# Nanobody variants against the bleomycin resistance protein

An arginine on a helix of the bleomycin resistance protein anchored the modelled binding site, where a nanobody met it with an aspartate and surrounded it with nonpolar side chains. All structures and binding outcomes described here were computational estimates, and none was measured.

Target sequence: MSDIRIASIAPILPSHNLRRSMDYYHLLGFSCTPYQDGDGYAFLTRDGLEIHLRKAPDLIERHNPCGVYFYLDSGTTATLEAEFRAAGVEILSPLEPREWKMNEFMVSDPDGNLLRFGEKLA

Starting nanobody: EVQLVESGGGLVQPGGSLRLSCAASGFLFKFFVMSWVRQAPGKGLEWVADINWDGSEKYYVDSVKGRFTISRDNAKKSLYLQMNSLRAEDTAVYYCARLLNVGGDKIEVLHRGQGTLVTVSS

Modelled complex:
Amino acid sequence: MSDIRIASIAPILPSHNLRRSMDYYHLLGFSCTPYQDGDGYAFLTRDGLEIHLRKAPDLIERHNPCGVYFYLDSGTTATLEAEFRAAGVEILSPLEPREWKMNEFMVSDPDGNLLRFGEKLA
Amino acid sequence: EVQLVESGGGLVQPGGSLRLSCAASGFLFKFFVMSWVRQAPGKGLEWVADINWDGSEKYYVDSVKGRFTISRDNAKKSLYLQMNSLRAEDTAVYYCARLLNVGGDKIEVLHRGQGTLVTVSS
């Protein structure tokens, strides 16, 4: 019947300062490409995933409720946490099993977007 | 390990001045908004001021506007609060803090130090 499939998604996250954000996401292993002048929008890619940053000049970190959950292949999440620690990134919530059946850790970007990385528990 | 160490508190007469300092370590200080919060005896925590990552934008609770100035020095990983025209109601333990929205519109103190006591009394 329908041949239409949603092929992928790309979360769009707010950023007060795109250059500062791109510098930070580079520490998280993302390749960062500004759109045109880079004043309003940027594209971030890692491991075939894409997320976007949109300029939000009035954003205050402590009021930002946004976040993204990244799912990892089984057995790889601890390696990513170690990679972030080696880059100097603060781990806000250390890797451990959670009641929702995920083994996960969390970091924050400069704008208070919460980035959770996890794998499913067996 | 993240550490925030406040100093500069003390006893001061009404109308006097104090300068609080905060030494930060264990995270990428230059990427993040920093805050001062305070707790008066027998009361909850009150947000006092924010400063954005490069110091270009500063925000204050109404009760301290025109009297307090927040500042930062990213090279020294330091946060400051210049407090002028002090009043008895400014008596509190002052904390250097990093605040974050952890979802569900709940803002939490992600990091703070042990605080520095400011007493404004005749």
């Amino acid at each position: 019947m329908s041949d239409i499939r949603i092929a992928s998604i790309a979360p769009i996250l707010p950023s007060h300062n795109l250059r500062r954000s791109m510098d930070y996401y580079h520490l998280l292993g993302f390749s960062c490409t500004p759109y045109q002048d880079g004043d309003g929008y940027a594209f971030l890619t890692r491991d075939g995933l894409e997320i976007h940053l949109r300029k939000a000049p009035d954003l205050i970190e402590r009021h930002n409720p946004c976040g993204v959950y990244f799912y990892l292949d089984s057995g790889t999440t601890a390696t990513l946490e170690a990679e972030f620690r080696a880059a100097g990134v603060e781990i806000l919530s250390p890797l451990e099993p959670r009641e929702w059946k995920m083994n996960e850790f969390m970091v924050s970007d400069p704008d208070g977007n919460l980035l959770r990385f996890g794998e499913k528990l067996a | 390990e993240v550490q925030l160490v406040e100093s500069g508190g003390g006893l001061v007469q009404p109308g006097g001045s104090l300068r609080l300092s905060c030494a930060a370590s264990g995270f990428l200080f230059k990427f993040f908004v920093m805050s001062w919060v305070r707790q008066a005896p027998g009361k909850g925590l009150e947000w006092v001021a924010d400063i954005n990552w490069d110091g270009s934008e500063k925000y204050y609770v109404d009760s301290v506007k025109g009297r307090f100035t927040i500042s930062r020095d990213n090279a020294k990983k330091s946060l400051y609060l210049q407090m002028n025209s002090l009043r008895a109601e400014d008596t509190a333990v002052y904390y250097c803090a990093r605040l974050l929205n952890v979802g569900g519109d709940k803002i939490e103190v992600l990091h703070r130090g042990q605080g520095t006591l400011v007493t404004v009394s005749s």

Residues are numbered sequentially along each chain, not by an antibody scheme. The arginine, target R62, formed a salt bridge with binder D50 and lay against binder W47, L99 and I107. CDR1 covered target Y24 and P110, while CDR3 reached target E61, E90 and L92. Each round mutated the best design so far, called the baseline.

## Round 1: N101D

N101D in CDR3 was disfavored by the calculation. The asparagine had rested against target N64, and the variant could not be placed reliably. Aspartate is nearly the same size, which suggested that the added charge or the lost amide was responsible.

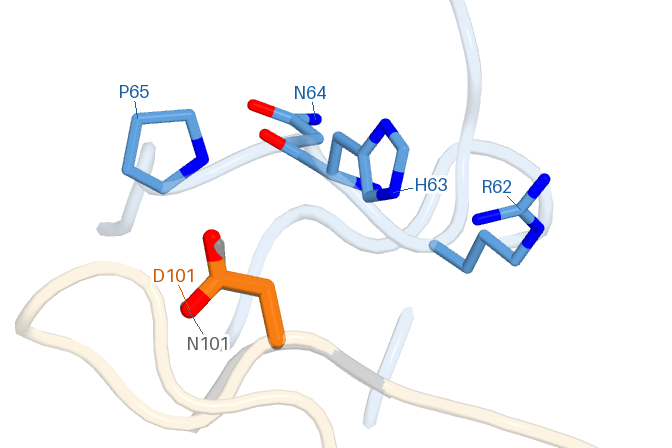
Binder N101D near target R62, H63, N64 and P65, with the old side chain gray, the new one orange and target residues blue. Dashes in these pictures mark polar contacts in a single prediction; the description keeps to bonds found in a majority of the models.

## Round 2: F31W/L100I/L110V

The modelled interaction became weaker with F31W/L100I/L110V. Binder F31 had covered target R20, D23, Y24, L27 and P110. In CDR3, L100 had touched target S108, G112 and L114, and L110 had met target L92. All three replacements kept a hydrophobic character but changed shape. No dependable pose emerged, and the loss could not be assigned to one mutation.

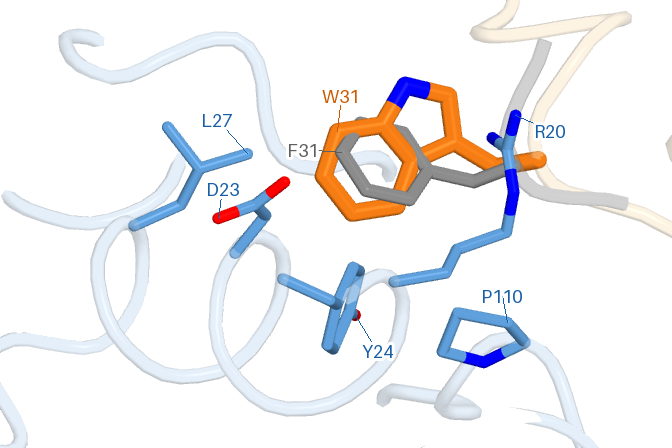
Binder F31W with target R20, D23, Y24, L27 and P110.

## Round 3: K30E/W53Y/N101L

K30E/W53Y/N101L left the predicted interaction about the same and was not kept. Binder position 30, previously without a steady partner, gained a backbone hydrogen bond to target R20. Y53 retained the contacts with target N17 and R20 and added a hydrogen bond to H16, while L101 spread across target H63, N64 and P65. These gains may have been offset elsewhere, as binder F31 left target L27 and binder I107 left target R62.

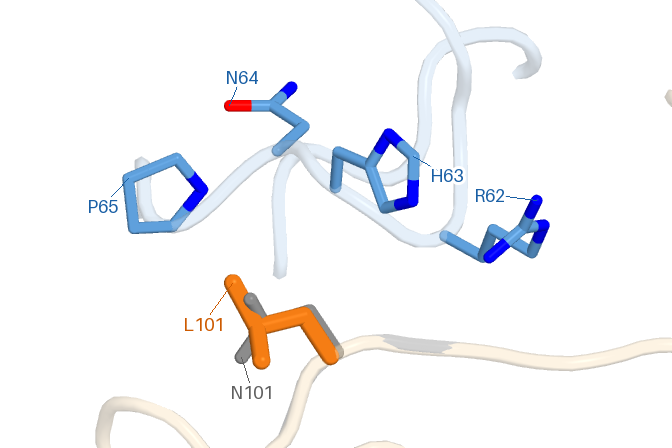
Binder N101L with target R62, H63, N64 and P65.

## Round 4: L28I/D50Y/L100K

The calculation was largely indifferent to L28I/D50Y/L100K, so the baseline stood. In CDR2, D50Y exchanged the salt bridge with target R62 for a hydrogen bond to target E61, while I28 and K100 only grazed the target. The nanobody shifted, and its N101 gained contact with target R62 and hydrogen bonds to the backbones of N64 and G112. Binder F32, W47 and E57 lost their contacts with target Y24, R62 and H16, respectively. A different arrangement apparently compensated for the losses.

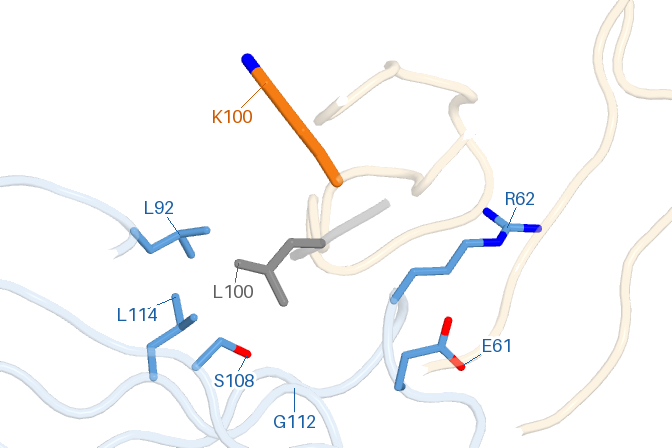
Binder L100K with target E61, R62, L92, S108, G112 and L114.

## Round 5: V102W

V102W in CDR3 made no appreciable difference to the modelled interaction and was set aside. Valine had only brushed target L114 and R116, and tryptophan found no stable partner, so its larger surface seemed to go unused.

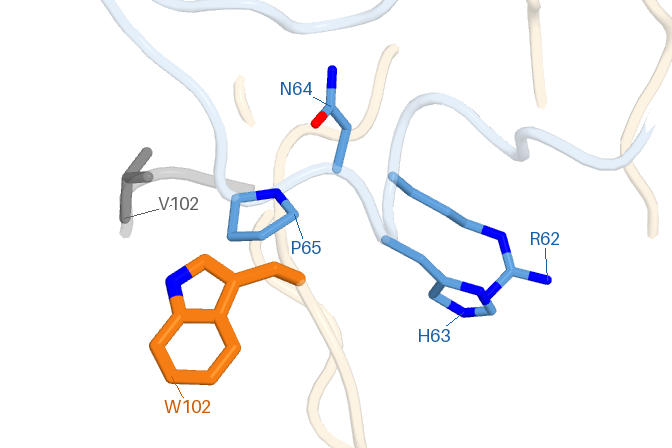
Binder V102W near target R62, H63, N64 and P65, with the old binder laid onto the new pose.

## Round 6: H111K

H111K weakened the modelled interaction. This CDR3 histidine had lain against target E90 and hydrogen-bonded to it. Lysine could in principle pair with glutamate, but the variant had no reliable pose, suggesting that the ring's shape and bonding geometry mattered more than a positive charge.

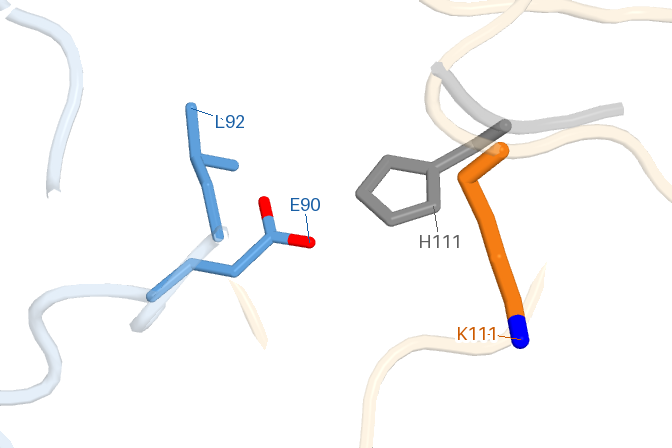
Binder H111K with target E90 and L92.

## Round 7: F32Q

The calculation strongly disfavored F32Q. In CDR1, phenylalanine had sat against the rings of target Y24 and P110, whereas the glutamine variant could not be positioned with confidence. A flexible, polar amide was probably a poor substitute on this nonpolar patch.

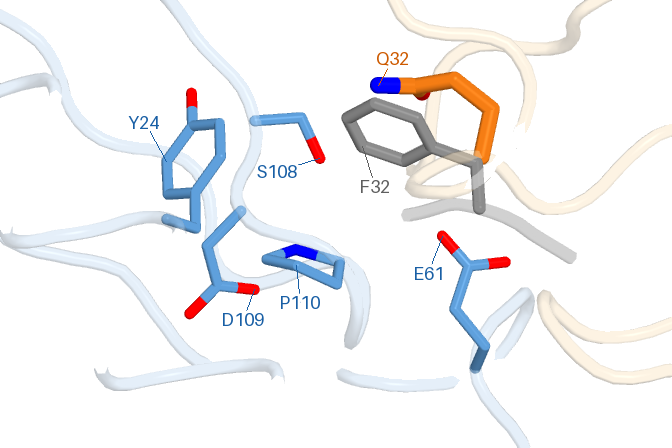
Binder F32Q with target Y24, E61, S108, D109 and P110.

## Round 8: L28Y

With L28Y in CDR1, the modelled interaction became much weaker. Leucine had fitted against target Y24 and G88, and no convincing pose was found with tyrosine. The longer, rigid side chain may have been difficult to accommodate there.

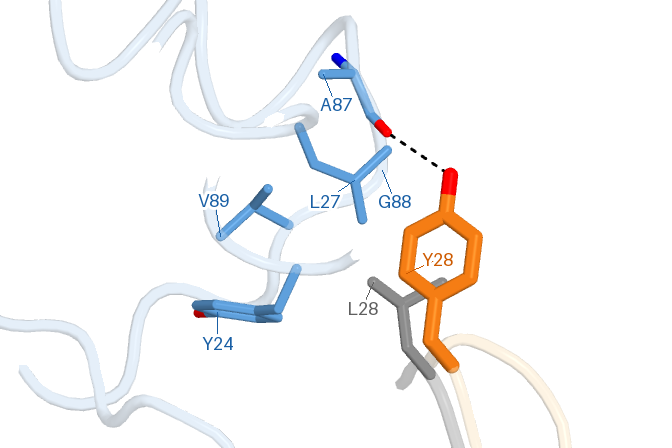
Binder L28Y with target Y24, L27, A87, G88 and V89.

## Round 9: L110W

L110W was disfavored by the calculation. The CDR3 leucine had made a nonpolar contact with L92 on a target strand. The variant's placement was uncertain, so crowding by the larger indole remained only a possible explanation.

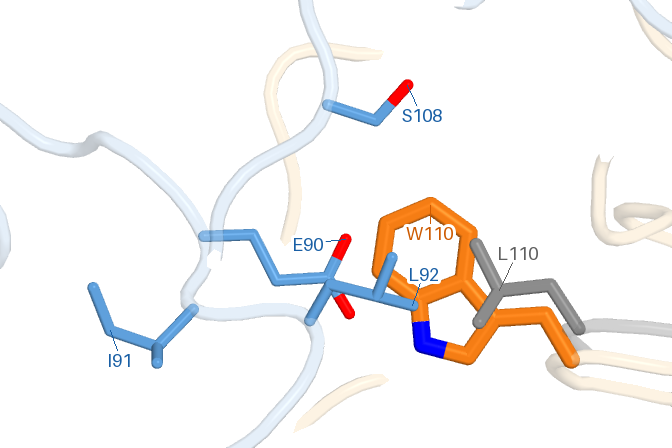
Binder L110W with target E90, I91, L92 and S108.

## Round 10: I107P

I107P strengthened the modelled interaction and entered the baseline. Proline touched target R62 and H63, just as isoleucine had, so the contacts did not explain the gain. Its restricted backbone may have helped hold CDR3 in a suitable shape.

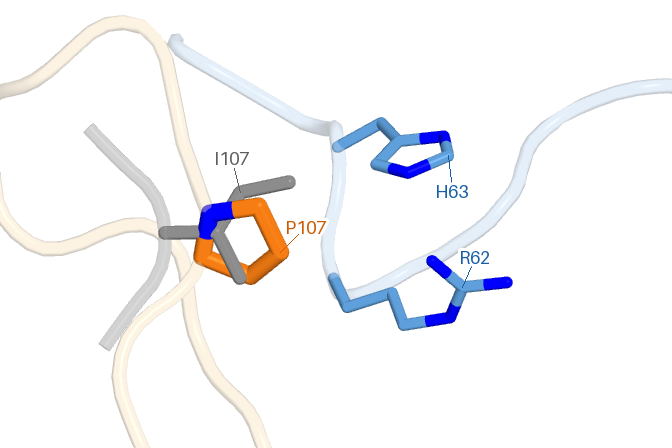
Binder I107P with target R62 and H63.

## Round 11: K30D

Added to the I107P baseline, K30D left predicted binding essentially unchanged and was not retained. Both residues made a backbone hydrogen bond to target R20, and binder L28 regained contact with target Y24 in the variant. A backbone bond need not depend on side-chain charge, which could explain why the reversal mattered little.

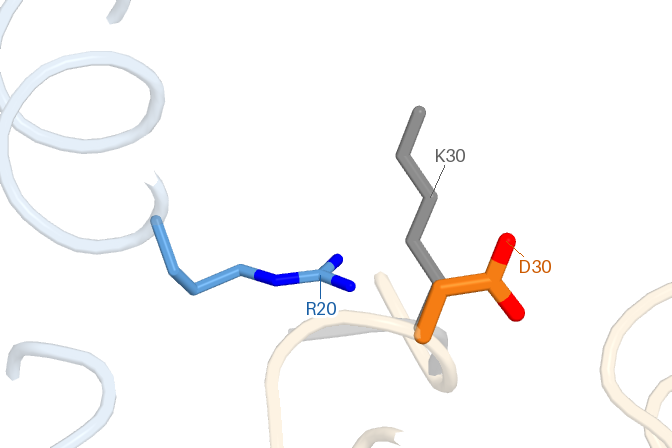
Binder K30D with target R20.

## Round 12: F32Y

F32Y made the modelled interaction far weaker. The phenylalanine contacts with target Y24 and P110 gave way to an uncertain pose, although only a hydroxyl had been added. Together with F32Q, this suggested a snug site with little tolerance for polar groups.

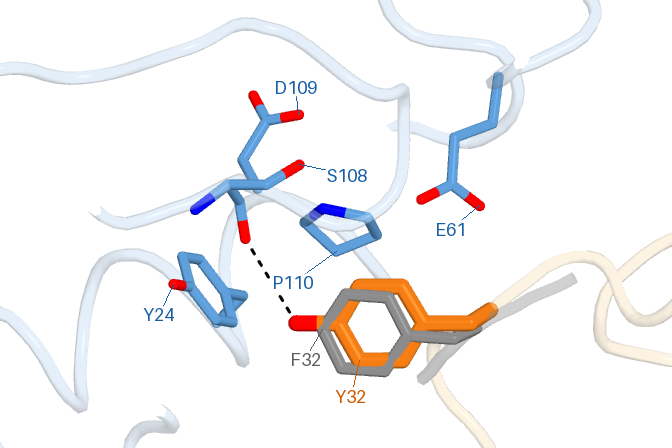
Binder F32Y with target Y24, E61, S108, D109 and P110.

## Round 13: L28D/W53Y/E57K

L28D/W53Y/E57K was heavily disfavored by the calculation. In the baseline, L28 touched target G88, W53 covered target H16, N17 and R20, and E57 hydrogen-bonded to target H16. The variant yielded no trustworthy pose. Placing a charge at the nonpolar position 28 was a plausible cause, but the mutations were not tested separately.

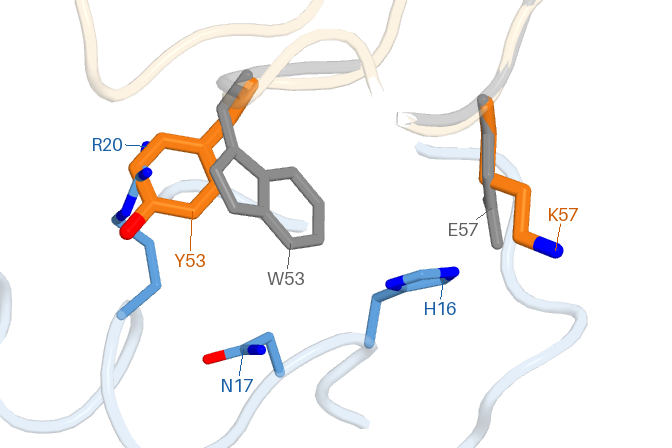
Binder W53Y and E57K near target H16, N17 and R20, with the variant laid onto the earlier design's pose.

## Round 14: V33S

The calculation favored V33S, which joined I107P in the baseline. The CDR1 valine had touched target E61 and formed a backbone hydrogen bond to it. Serine preserved both interactions and added a side-chain hydrogen bond. Its small hydroxyl probably suited the carboxylate better than valine's methyl groups did.

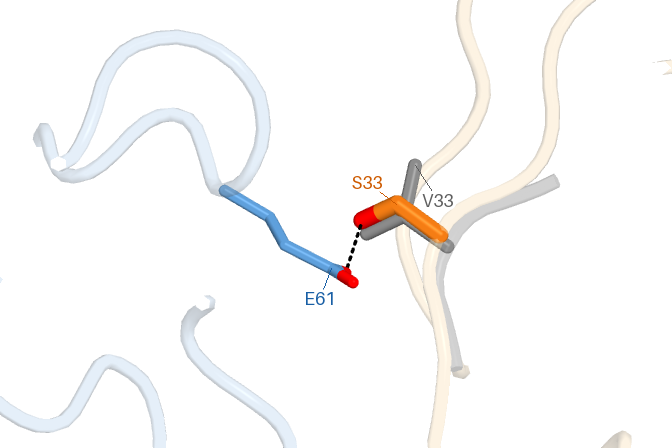
Binder V33S with target E61.

## Round 15: L28W

Against the V33S/I107P baseline, L28W gave a weaker modelled interaction. Leucine had contacted target Y24 and G88, whereas tryptophan lay against target L27 and hydrogen-bonded to the backbones of A87 and G88. The new bonds apparently did not make up for the lost fit. As with L28Y, an aromatic ring seemed too bulky.

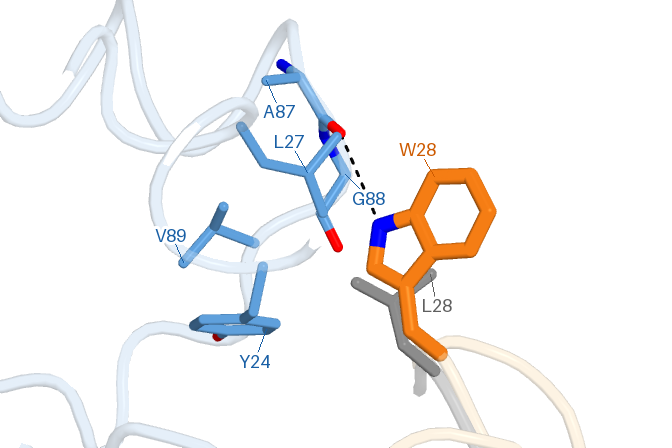
Binder L28W with target Y24, L27, A87, G88 and V89.

## Round 16: K30Y

K30Y was neither favored nor disfavored by the calculation, and lysine stayed. It had made only marginal contact with target R20, and tyrosine made no consistent contact. This agreed with the earlier indications that the side chain at binder position 30 contributed little.

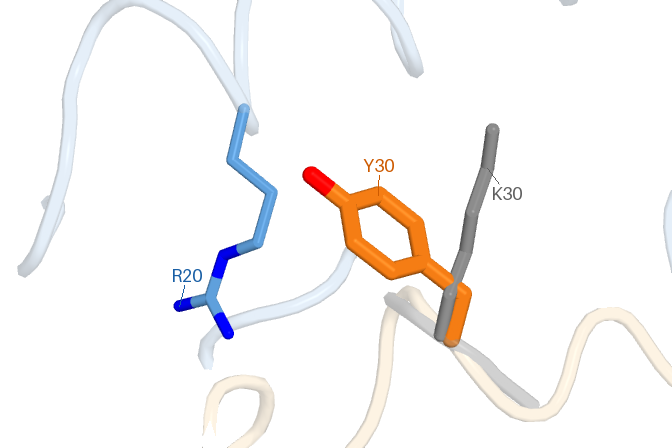
Binder K30Y with target R20.

## Round 17: L100T

The modelled interaction weakened with L100T. Leucine had spanned target S108, G112 and L114, while the shorter, more polar threonine merely skimmed target R62. Binder N101 moved from target N64 to R62, and target E61 lost both its packing with binder S33 and its salt bridge with binder R98. The cost may therefore have come partly from disturbing neighboring contacts.

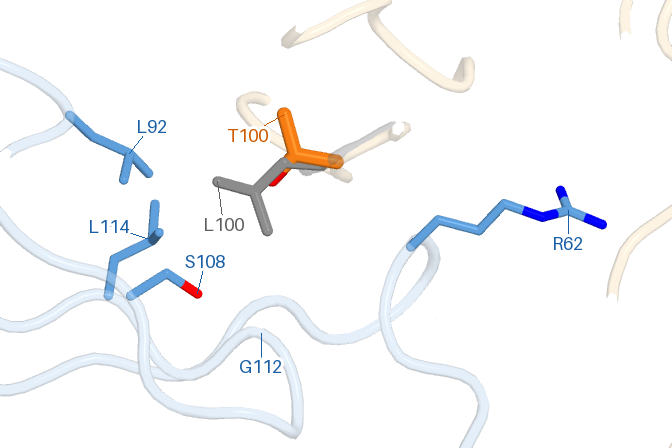
Binder L100T with target R62, L92, S108, G112 and L114.

## Round 18: F31Y/E57K/V102I

F31Y/E57K/V102I was favored by the calculation and became the baseline. Y31 kept the contacts with target R20, Y24 and P110, lost that with D23, and gained a backbone hydrogen bond to R20. In CDR2, K57 still touched target H16 but gave up glutamate's hydrogen bond to it. It instead bonded to the backbone of target P57 and formed a salt bridge with target D58.

Binder I102 touched target L114, as valine had, while binder L100 lost contact with target G112 and L114. The new charge pair was a plausible source of the gain, but no variant isolated it, and E57K had also been part of the disfavored combination in round 13.

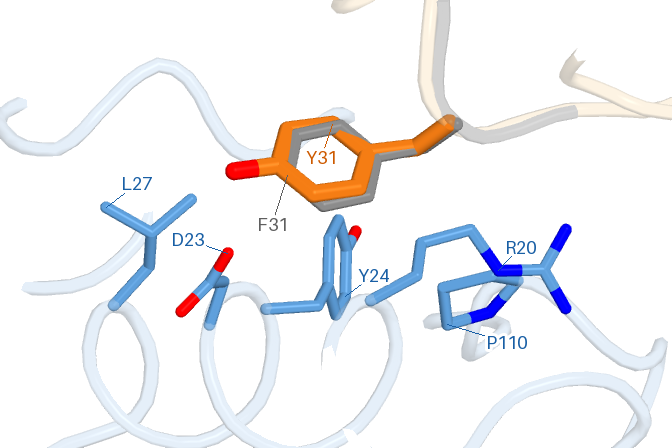
Binder F31Y with target R20, D23, Y24, L27 and P110.

## The final design: F31Y/V33S/E57K/V102I/I107P

The best design combined the mutations from rounds 10, 14 and 18. Its modelled interaction was far stronger than that of the starting nanobody, and its interface was predicted with moderate confidence.

Final nanobody: EVQLVESGGGLVQPGGSLRLSCAASGFLFKYFSMSWVRQAPGKGLEWVADINWDGSKKYYVDSVKGRFTISRDNAKKSLYLQMNSLRAEDTAVYYCARLLNIGGDKPEVLHRGQGTLVTVSS

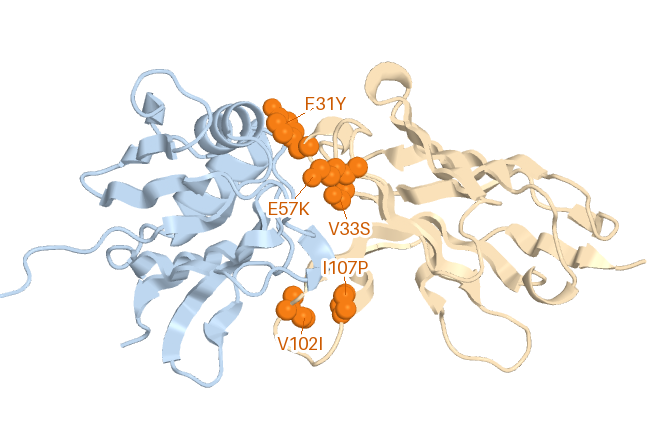
The final complex, with the target pale blue, the binder pale orange and the side chains that differ from the start as orange spheres.

## What the predictions favored at this site

The predictions favored closely fitting, largely nonpolar side chains over target Y24, P110 and G88. These were phenylalanine at binder position 32, leucine at 28, and phenylalanine or tyrosine at 31. Around target R62, the best design kept the binder D50 salt bridge, flanked by W47 and L99, and proline was preferred to isoleucine at 107. Binder L110 and I102 supplied aliphatic partners for target L92 and L114.

The target's acidic residues were best served by specific polar partners. Target E61 took a serine at binder position 33, and target E90 took binder R98 and H111. Target D58 paired with a lysine at binder position 57, although that mutation was favored only in combination.

The calculations argued against glutamine or tyrosine at binder position 32, large aromatics at 28 or 110, aspartate at 101, threonine at 100 and lysine at 111. Changes at position 30 and a tryptophan at 102 offered no predicted benefit.